A valine on a strand near the C-terminus of the target, a uridine kinase from Erysipelotrichaceae, offered its backbone for pairing beside a leucine-rich surface. A 73-residue minibinder was modelled against this site. All structures and binding effects here were computed, and none was measured.

Target sequence: METSSRSLKSPLIISLDGRCASGKTTLAGLLESRLPDCVVVHLDDFFLQPDQRTPERYARPGKNVDDQRAAAEVLEPAWRGQSIVYRPFLCRTMSLQDPIDLGCPRILILEGAYSCNQDLAKYADLKIFVTISPVLQQERILKRNGPQKLKDFQDKWIPLEEKYFATLNPVSDFDLVVDLSAL

Starting binder: GPLTVKALNGNLELLVILVTIILDLMRAKKLKDSGSDPEKYKILMKQAKKEMKLYKKRAKEAAEKAAADSDDN

The two are predicted to dock like this:
């Protein structure tokens, strides 16, 4: 899919990628509160829809995200200087929800693992990678989600993320690498 | 190359200041490249310099605090 030409009215776009439970969402919230006219879109609203959840999709590094829809509903409108109007996907109902209209911000943060994958990275002005030690990652997931969910993360979601991260070169693929292990 | 930042001892304020500096410089570059608003360019550069001074001050304070806390070795 070809990227449209970029409007002079487009926001500055920050992609905030990194490990689950690393503190990405907290950092995004702090940036949103400190930066004027800033909105955050979470890739948690762009989980794969049921028909996309195939073994073939999971085998592709960085593709455990509905990135085509994130581009179509968020990043392309942002690049065109248009209102950002997108439909969150809700896993509880396995369906797209009513649209959210974020208007035309001056700054857009796209937050989530895979936000800098090979199909999304081109939209970003600033690419940030947030990481955490494996021990603290597991501890935070246990505290937040409980032991049953931790096992799901250990068995599936973390390995999928690490497969994607292995394709990255932090020196060349990101502008800023942030380690939040000491928090 | 990339700038690596560790958040030590609750230094999320430093990270937020750093991102603010980067964004102000990026906005200033966009204005400079377009040539359309030299007064706003000057304002953004002055803001970035002010934030750099704040970053240096907070970074020095954080380094002094970390050194004091490590005395417990």
């Amino acid at each position: 899919m070809e990227t449209s030409s970029r409007s002079l009215k487009s926001p500055l776009i920050i992609s905030l990628d990194g490990r689950c439970a690393s503190g990405k969402t907290t950092l995004a919230g702090l940036l949103e509160s400190r930066l004027p006219d800033c909105v955050v879109v979470h890739l948690d609203d762009f989980f794969l829809q049921p028909d996309q959840r195939t073994p073939e999709r999971y085998a592709r590094p960085g593709k455990n995200v509905d990135d085509q829809r994130a581009a179509a509903e968020v990043l392309e409108p942002a690049w065109r200087g248009q209102s950002i109007v997108y439909r969150p996907f809700l896993c509880r109902t396995m369906s797209l929800q009513d649209p959210i209209d974020l208007g035309c911000p001056r700054i857009l943060i796209l937050e989530g693992a895979y936000s800098c994958n090979q199909d999304l990275a081109k939209y970003a002005d600033l690419k940030i990678f947030v990481t955490i030690s494996p021990v603290l990652q597991q501890e935070r997931i246990l505290k937040r989600n409980g032991p049953q969910k931790l096992k799901d993360f250990q068995d599936k979601w973390i390995p999928l993320e690490e497969k994607y991260f292995a394709t990255l070169n932090p020196v060349s693929d990101f502008d800023l690498v942030v380690d939040l292990s000491a928090l | 190359g990339p700038l690596t930042v560790k958040a030590l001892n609750g230094n999320l304020e430093l990270l937020v200041i750093l991102v603010t500096i980067i964004l102000d410089l990026m906005r200033a570059k966009k204005l400079k490249d377009s040539g359309s608003d030299p007064e706003k360019y000057k304002i953004l550069m002055k803001q970035a310099k002010k934030e750099m001074k704040l970053y240096k001050k907070r970074a020095k304070e954080a380094a002094e605090k970390a050194a004091a806390d490590s005395d417990d070795n």

The binder's short strand paired with target Asp175, Val177 and Asp179. Its first helix lay across the hydrophobic surface, with the second alongside.

In silico, the Lys40Phe mutant's affinity improved greatly over the starting binder, and it became the working design. Lys40, on the second helix, had sat near the like charge of target Arg106. The phenylalanine packed against that arginine and target Pro36 and Asp37, probably replacing repulsion with useful surface contact.

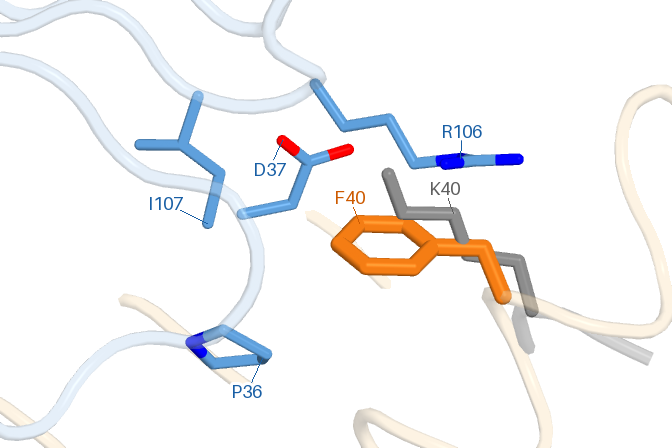
Lys40Phe by target Pro36, Asp37, Arg106 and Ile107, with the old side chain gray, the new one orange and the target blue. Here and below, any dashes link polar atoms that lie close in one sampled model; the text goes by what most predictions agree on, which may be fewer bonds.

Following Asp24Leu+Leu44Arg, the complex showed improved predicted binding, and both edits were kept. On the first helix, Asp24 had only grazed target Leu35 and Pro36, whereas leucine packed against both. On the second, Arg44 retained the leucine's contact with Pro36. Removing a charge beside nonpolar residues may have helped, though neither edit was tested alone.

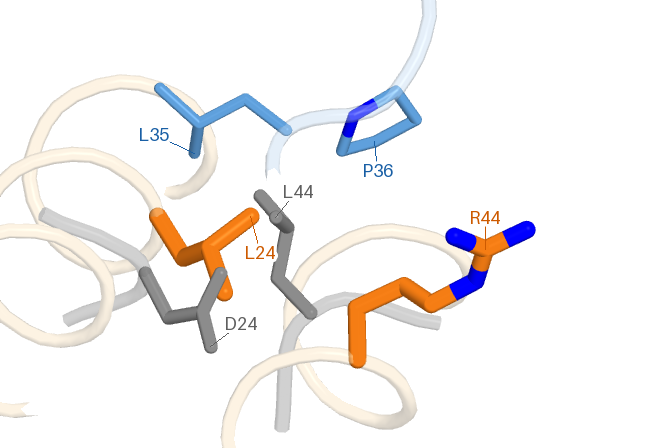
Asp24Leu+Leu44Arg near target Leu35 and Pro36.

Thr4Asp+Lys30Phe was evaluated next and gave a far looser predicted binder than the working design. No reliable pose emerged. Thr4 had rested on target Val177, while Lys30, late in the first helix, had hydrogen-bonded to target Ser10 and lain against Pro11 and Leu12. Either a charge beside the valine or the loss of that bond could have been responsible.

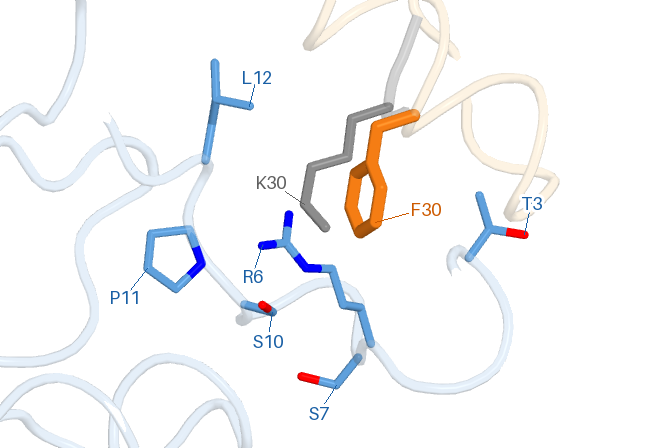
Lys30Phe near target Arg6, Ser10, Pro11 and Leu12.

The Asn11Leu mutant was expected to bind far less avidly than the working design. The model could not place it with confidence. Asn11, in the loop before the first helix, had merely brushed target Leu183, so contacts did not explain the drop. Asparagine may have helped shape the turn into the helix.

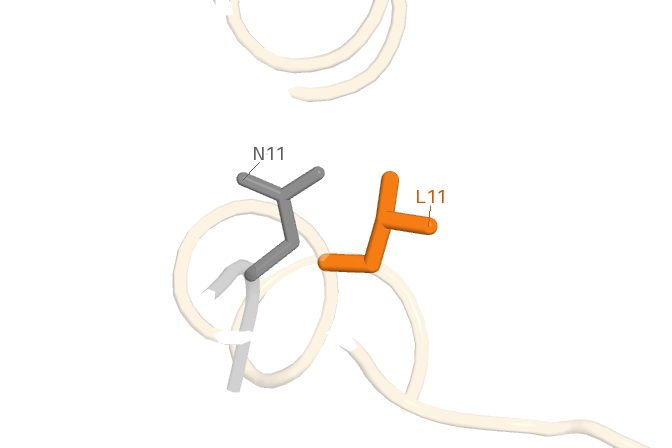
Asn11Leu, with no target residue near enough to draw.

Asn11Tyr+Leu23Phe+Lys30Arg amounted to a large predicted setback. Its pose was also uncertain. Leu23 had packed on target Ile14 and Leu35, where a ring might crowd, and arginine changed the reach of the side chain serving target Ser10. Losing Asn11 again might have been enough by itself.

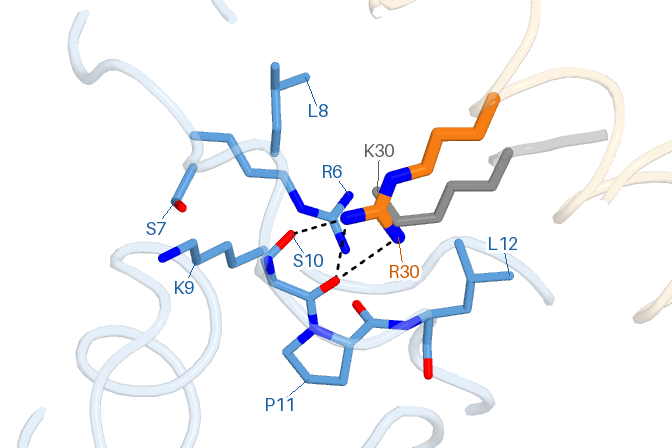
Lys30Arg near target Arg6, Ser10, Pro11 and Leu12.

The computed affinity of Leu3Val+Leu8Phe+Ile17Val declined relative to the working design. Val3 preserved the backbone bonds to target Asp175 and Val177 and the packing on Leu176. In the loop, Phe8 lost the leucine's faint touch on target Ala182. On the first helix, the shorter Val17 hardly reached target Arg34, which isoleucine had packed against, a possible source of the loss.

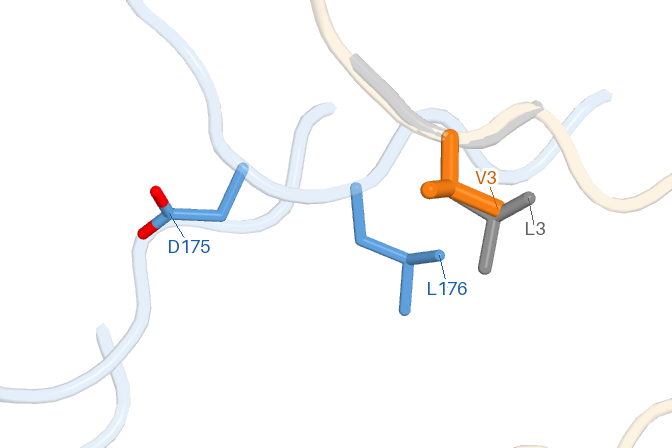
Leu3Val beside target Asp175 and Leu176.

With Thr4Val+Glu51Ala, modelled binding was severely impaired. Val4 still rested on target Val177, but alanine removed the salt bridge between the second helix and target Arg34. The first helix also lost contacts with target Leu12, Pro36 and Asp125. The missing charge pair seemed the likelier cause.

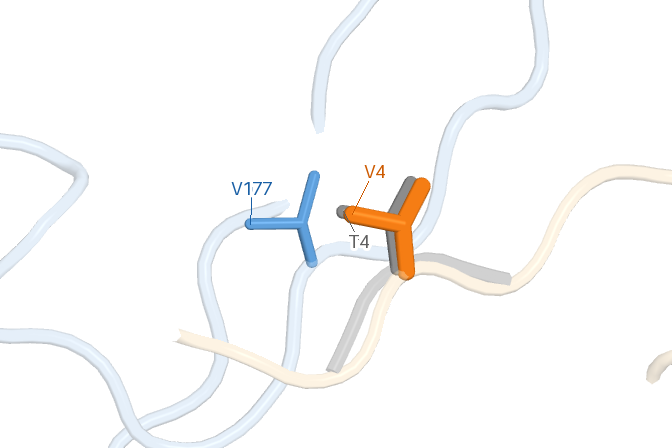
Thr4Val against target Val177.

Ala7Phe+Tyr41Gln produced a much looser predicted binder than the working design. No dependable arrangement was found. Ala7, just past the strand, had made a backbone bond to target Asp179 and packed on Leu183, and Tyr41 had covered target Pro36. The first site may have lacked room for a ring, or the second may have needed one.

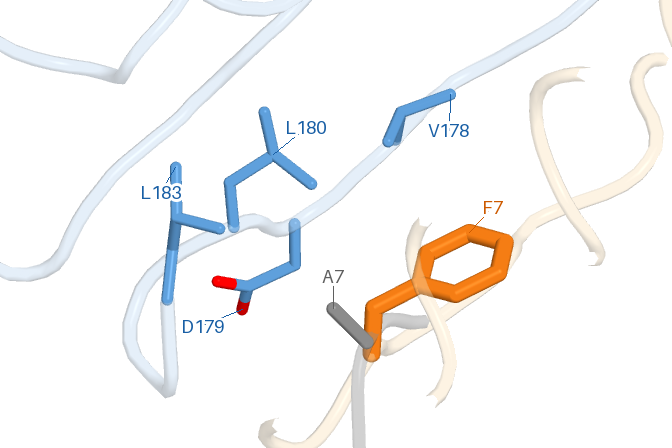
Ala7Phe among target Val178, Asp179, Leu180 and Leu183.

The Val5Ala+Ala7Gly+Arg44His mutant was predicted to hold the target far less avidly. Ala5 kept the backbone bond to target Val177 but lost the one to Asp179. Gly7 gave up Asp179 and Leu183, and His44 left Pro36, although binder Asn9 picked up Asp179. Alanine and glycine favor strands less than valine does, so the pairing may have frayed.

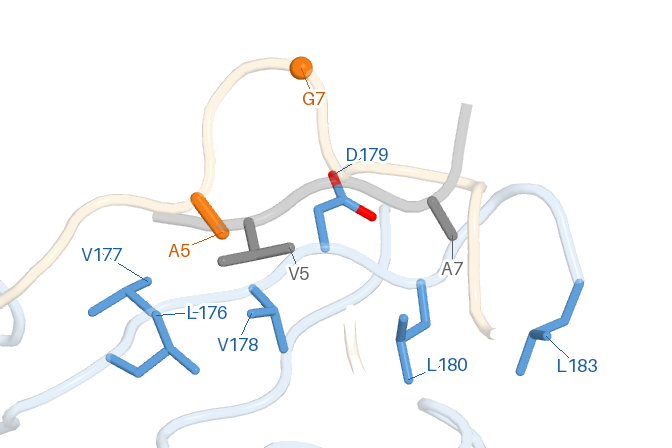
Val5Ala+Ala7Gly along target Leu176 to Leu180, with Leu183.

Leu3Val alone was a neutral change in the predictions and was not adopted. Backbone pairing and packing on target Leu176 were unchanged. This suggested that the earlier decline had come from Leu8Phe, Ile17Val or the combination.

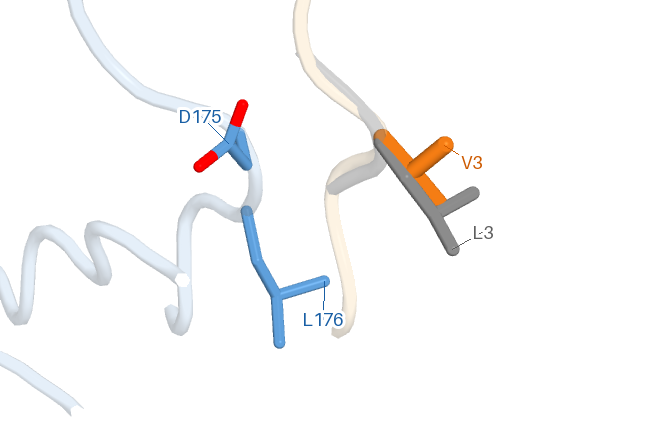
Leu3Val with target Asp175 and Leu176.

In silico, the affinity of Pro2Val+Asn9Ile+Leu24Phe fell far below that of the working design. No trustworthy pose remained to inspect. Pro2 had packed on target Ser172 and Val177, Asn9 had skimmed Ala182, and Leu24 had lain on Leu35 and Pro36. Altered loop geometry and crowding were both possible, and the edits could not be separated.

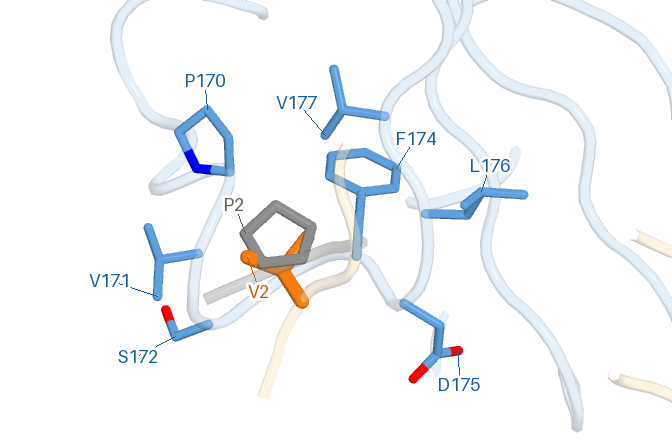
Pro2Val near target Pro170, Ser172, Leu176 and Val177.

Following Ala7Pro, predicted binding was essentially unchanged, and the working design stood. Proline has no amide hydrogen, and the backbone bond to target Asp179 disappeared. Its ring packed on target Leu180 as well as Leu183, which may have compensated.

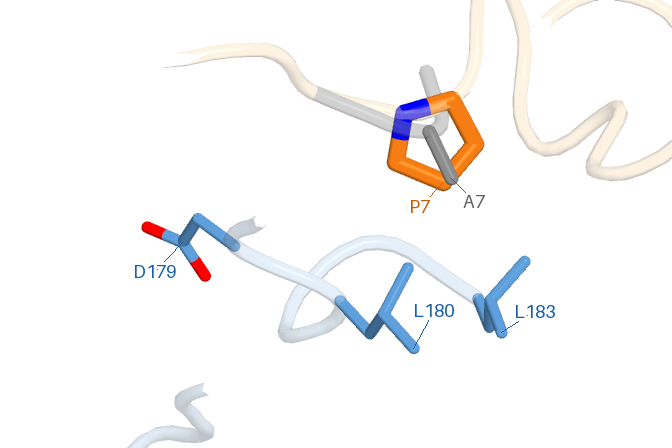
Ala7Pro by target Asp179, Leu180 and Leu183.

Ala7Pro+Leu24Asn+Arg27Leu yielded a tighter predicted binder and became the working design. Arg27, on the first helix, had packed on target Leu12 and Arg106 despite sharing the latter's charge. Leucine instead settled against target Leu12, Ile14 and Leu126. Pro7 lay on target Ala182 and Leu183, while Asn24 kept only a light touch on Leu35. With proline neutral alone and position 24 losing contact, Arg27Leu was the plausible but unproven driver.

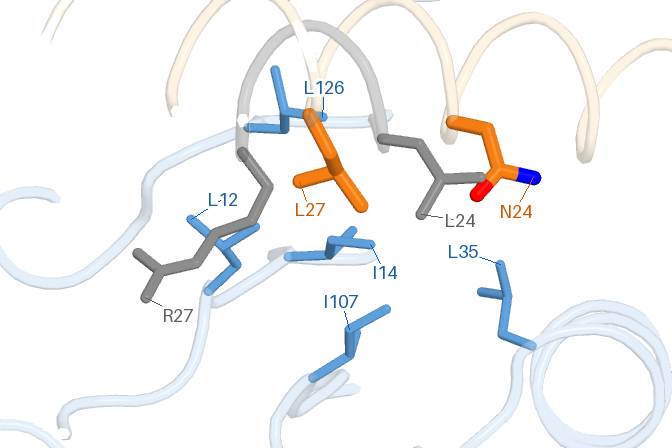
Leu24Asn+Arg27Leu among target Leu12, Ile14, Leu35, Ile107 and Leu126.

The Leu3Val+Thr4Val+Arg44Leu mutant was expected to bind more avidly than the working design, and replaced it. Val3 regained a backbone bond to target Asp175 that had lapsed in the previous step, and Val4 packed on Val177 as threonine had. Arg44 had by now only grazed the target, whereas the restored leucine packed on Pro36. Strand-favoring valines and nonpolar packing may both have contributed. Thr4Val's presence here strengthened the earlier suspicion of Glu51Ala.

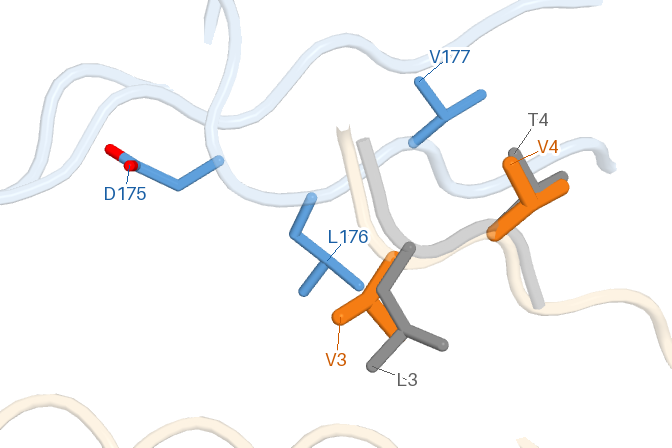
Leu3Val+Thr4Val along target Asp175, Leu176 and Val177.

Val3Ile+Lys30Arg came out about neutral in the predictions and was not carried forward. Ile3 kept valine's pairing and its contact with target Leu176. Lys30 now bonded to the backbone of target Asp125, and arginine did likewise, so both swaps appeared tolerated.

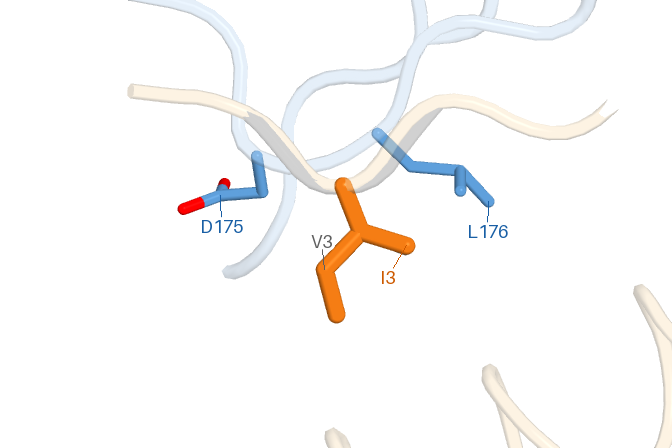
Val3Ile beside target Asp175 and Leu176.

The best design overall was therefore the one reached with Leu3Val+Thr4Val+Arg44Leu, confidently placed and predicted to bind far better than the start. Its net edits were Leu3Val+Thr4Val+Ala7Pro+Asp24Asn+Arg27Leu+Lys40Phe.

Final binder: GPVVVKPLNGNLELLVILVTIILNLMLAKKLKDSGSDPEFYKILMKQAKKEMKLYKKRAKEAAEKAAADSDDN

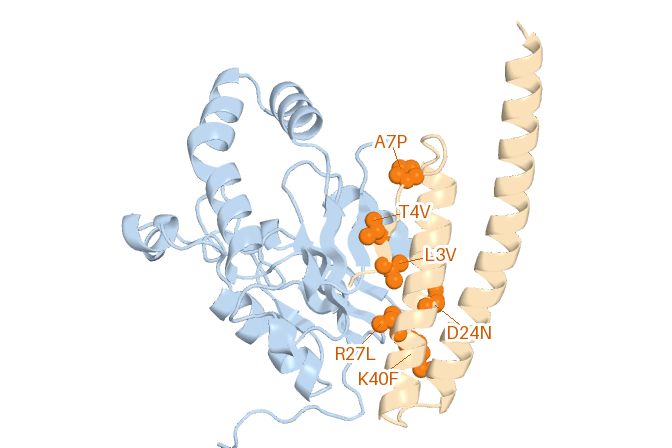
The final complex, with the target pale blue, the binder pale orange and side chains differing from the start as orange spheres.

The predictions favored a binder that paired with target Asp175 to Asp179 through strand-forming residues at positions 3 to 5. Leucine, valine or isoleucine served at 3, and alanine or proline at 7. They favored aliphatic side chains along the first helix, including positions 23 and 27, facing target Leu12, Ile14, Leu31, Leu35 and Leu126. Around target Pro36 and Arg106, they favored phenylalanine at 40, the clearest single gain, with leucine at 44. The polar anchors were Glu51, paired with target Arg34, and lysine or arginine at 30.

The predictions argued against positive charge near target Arg106 and against replacing binder Asn11 with a bulky hydrophobic residue. Less certainly, since these edits came in groups, they disfavored losing Glu51, charging position 4, shrinking positions 5 and 7, and placing phenylalanine at 7, 23, 24 or 30.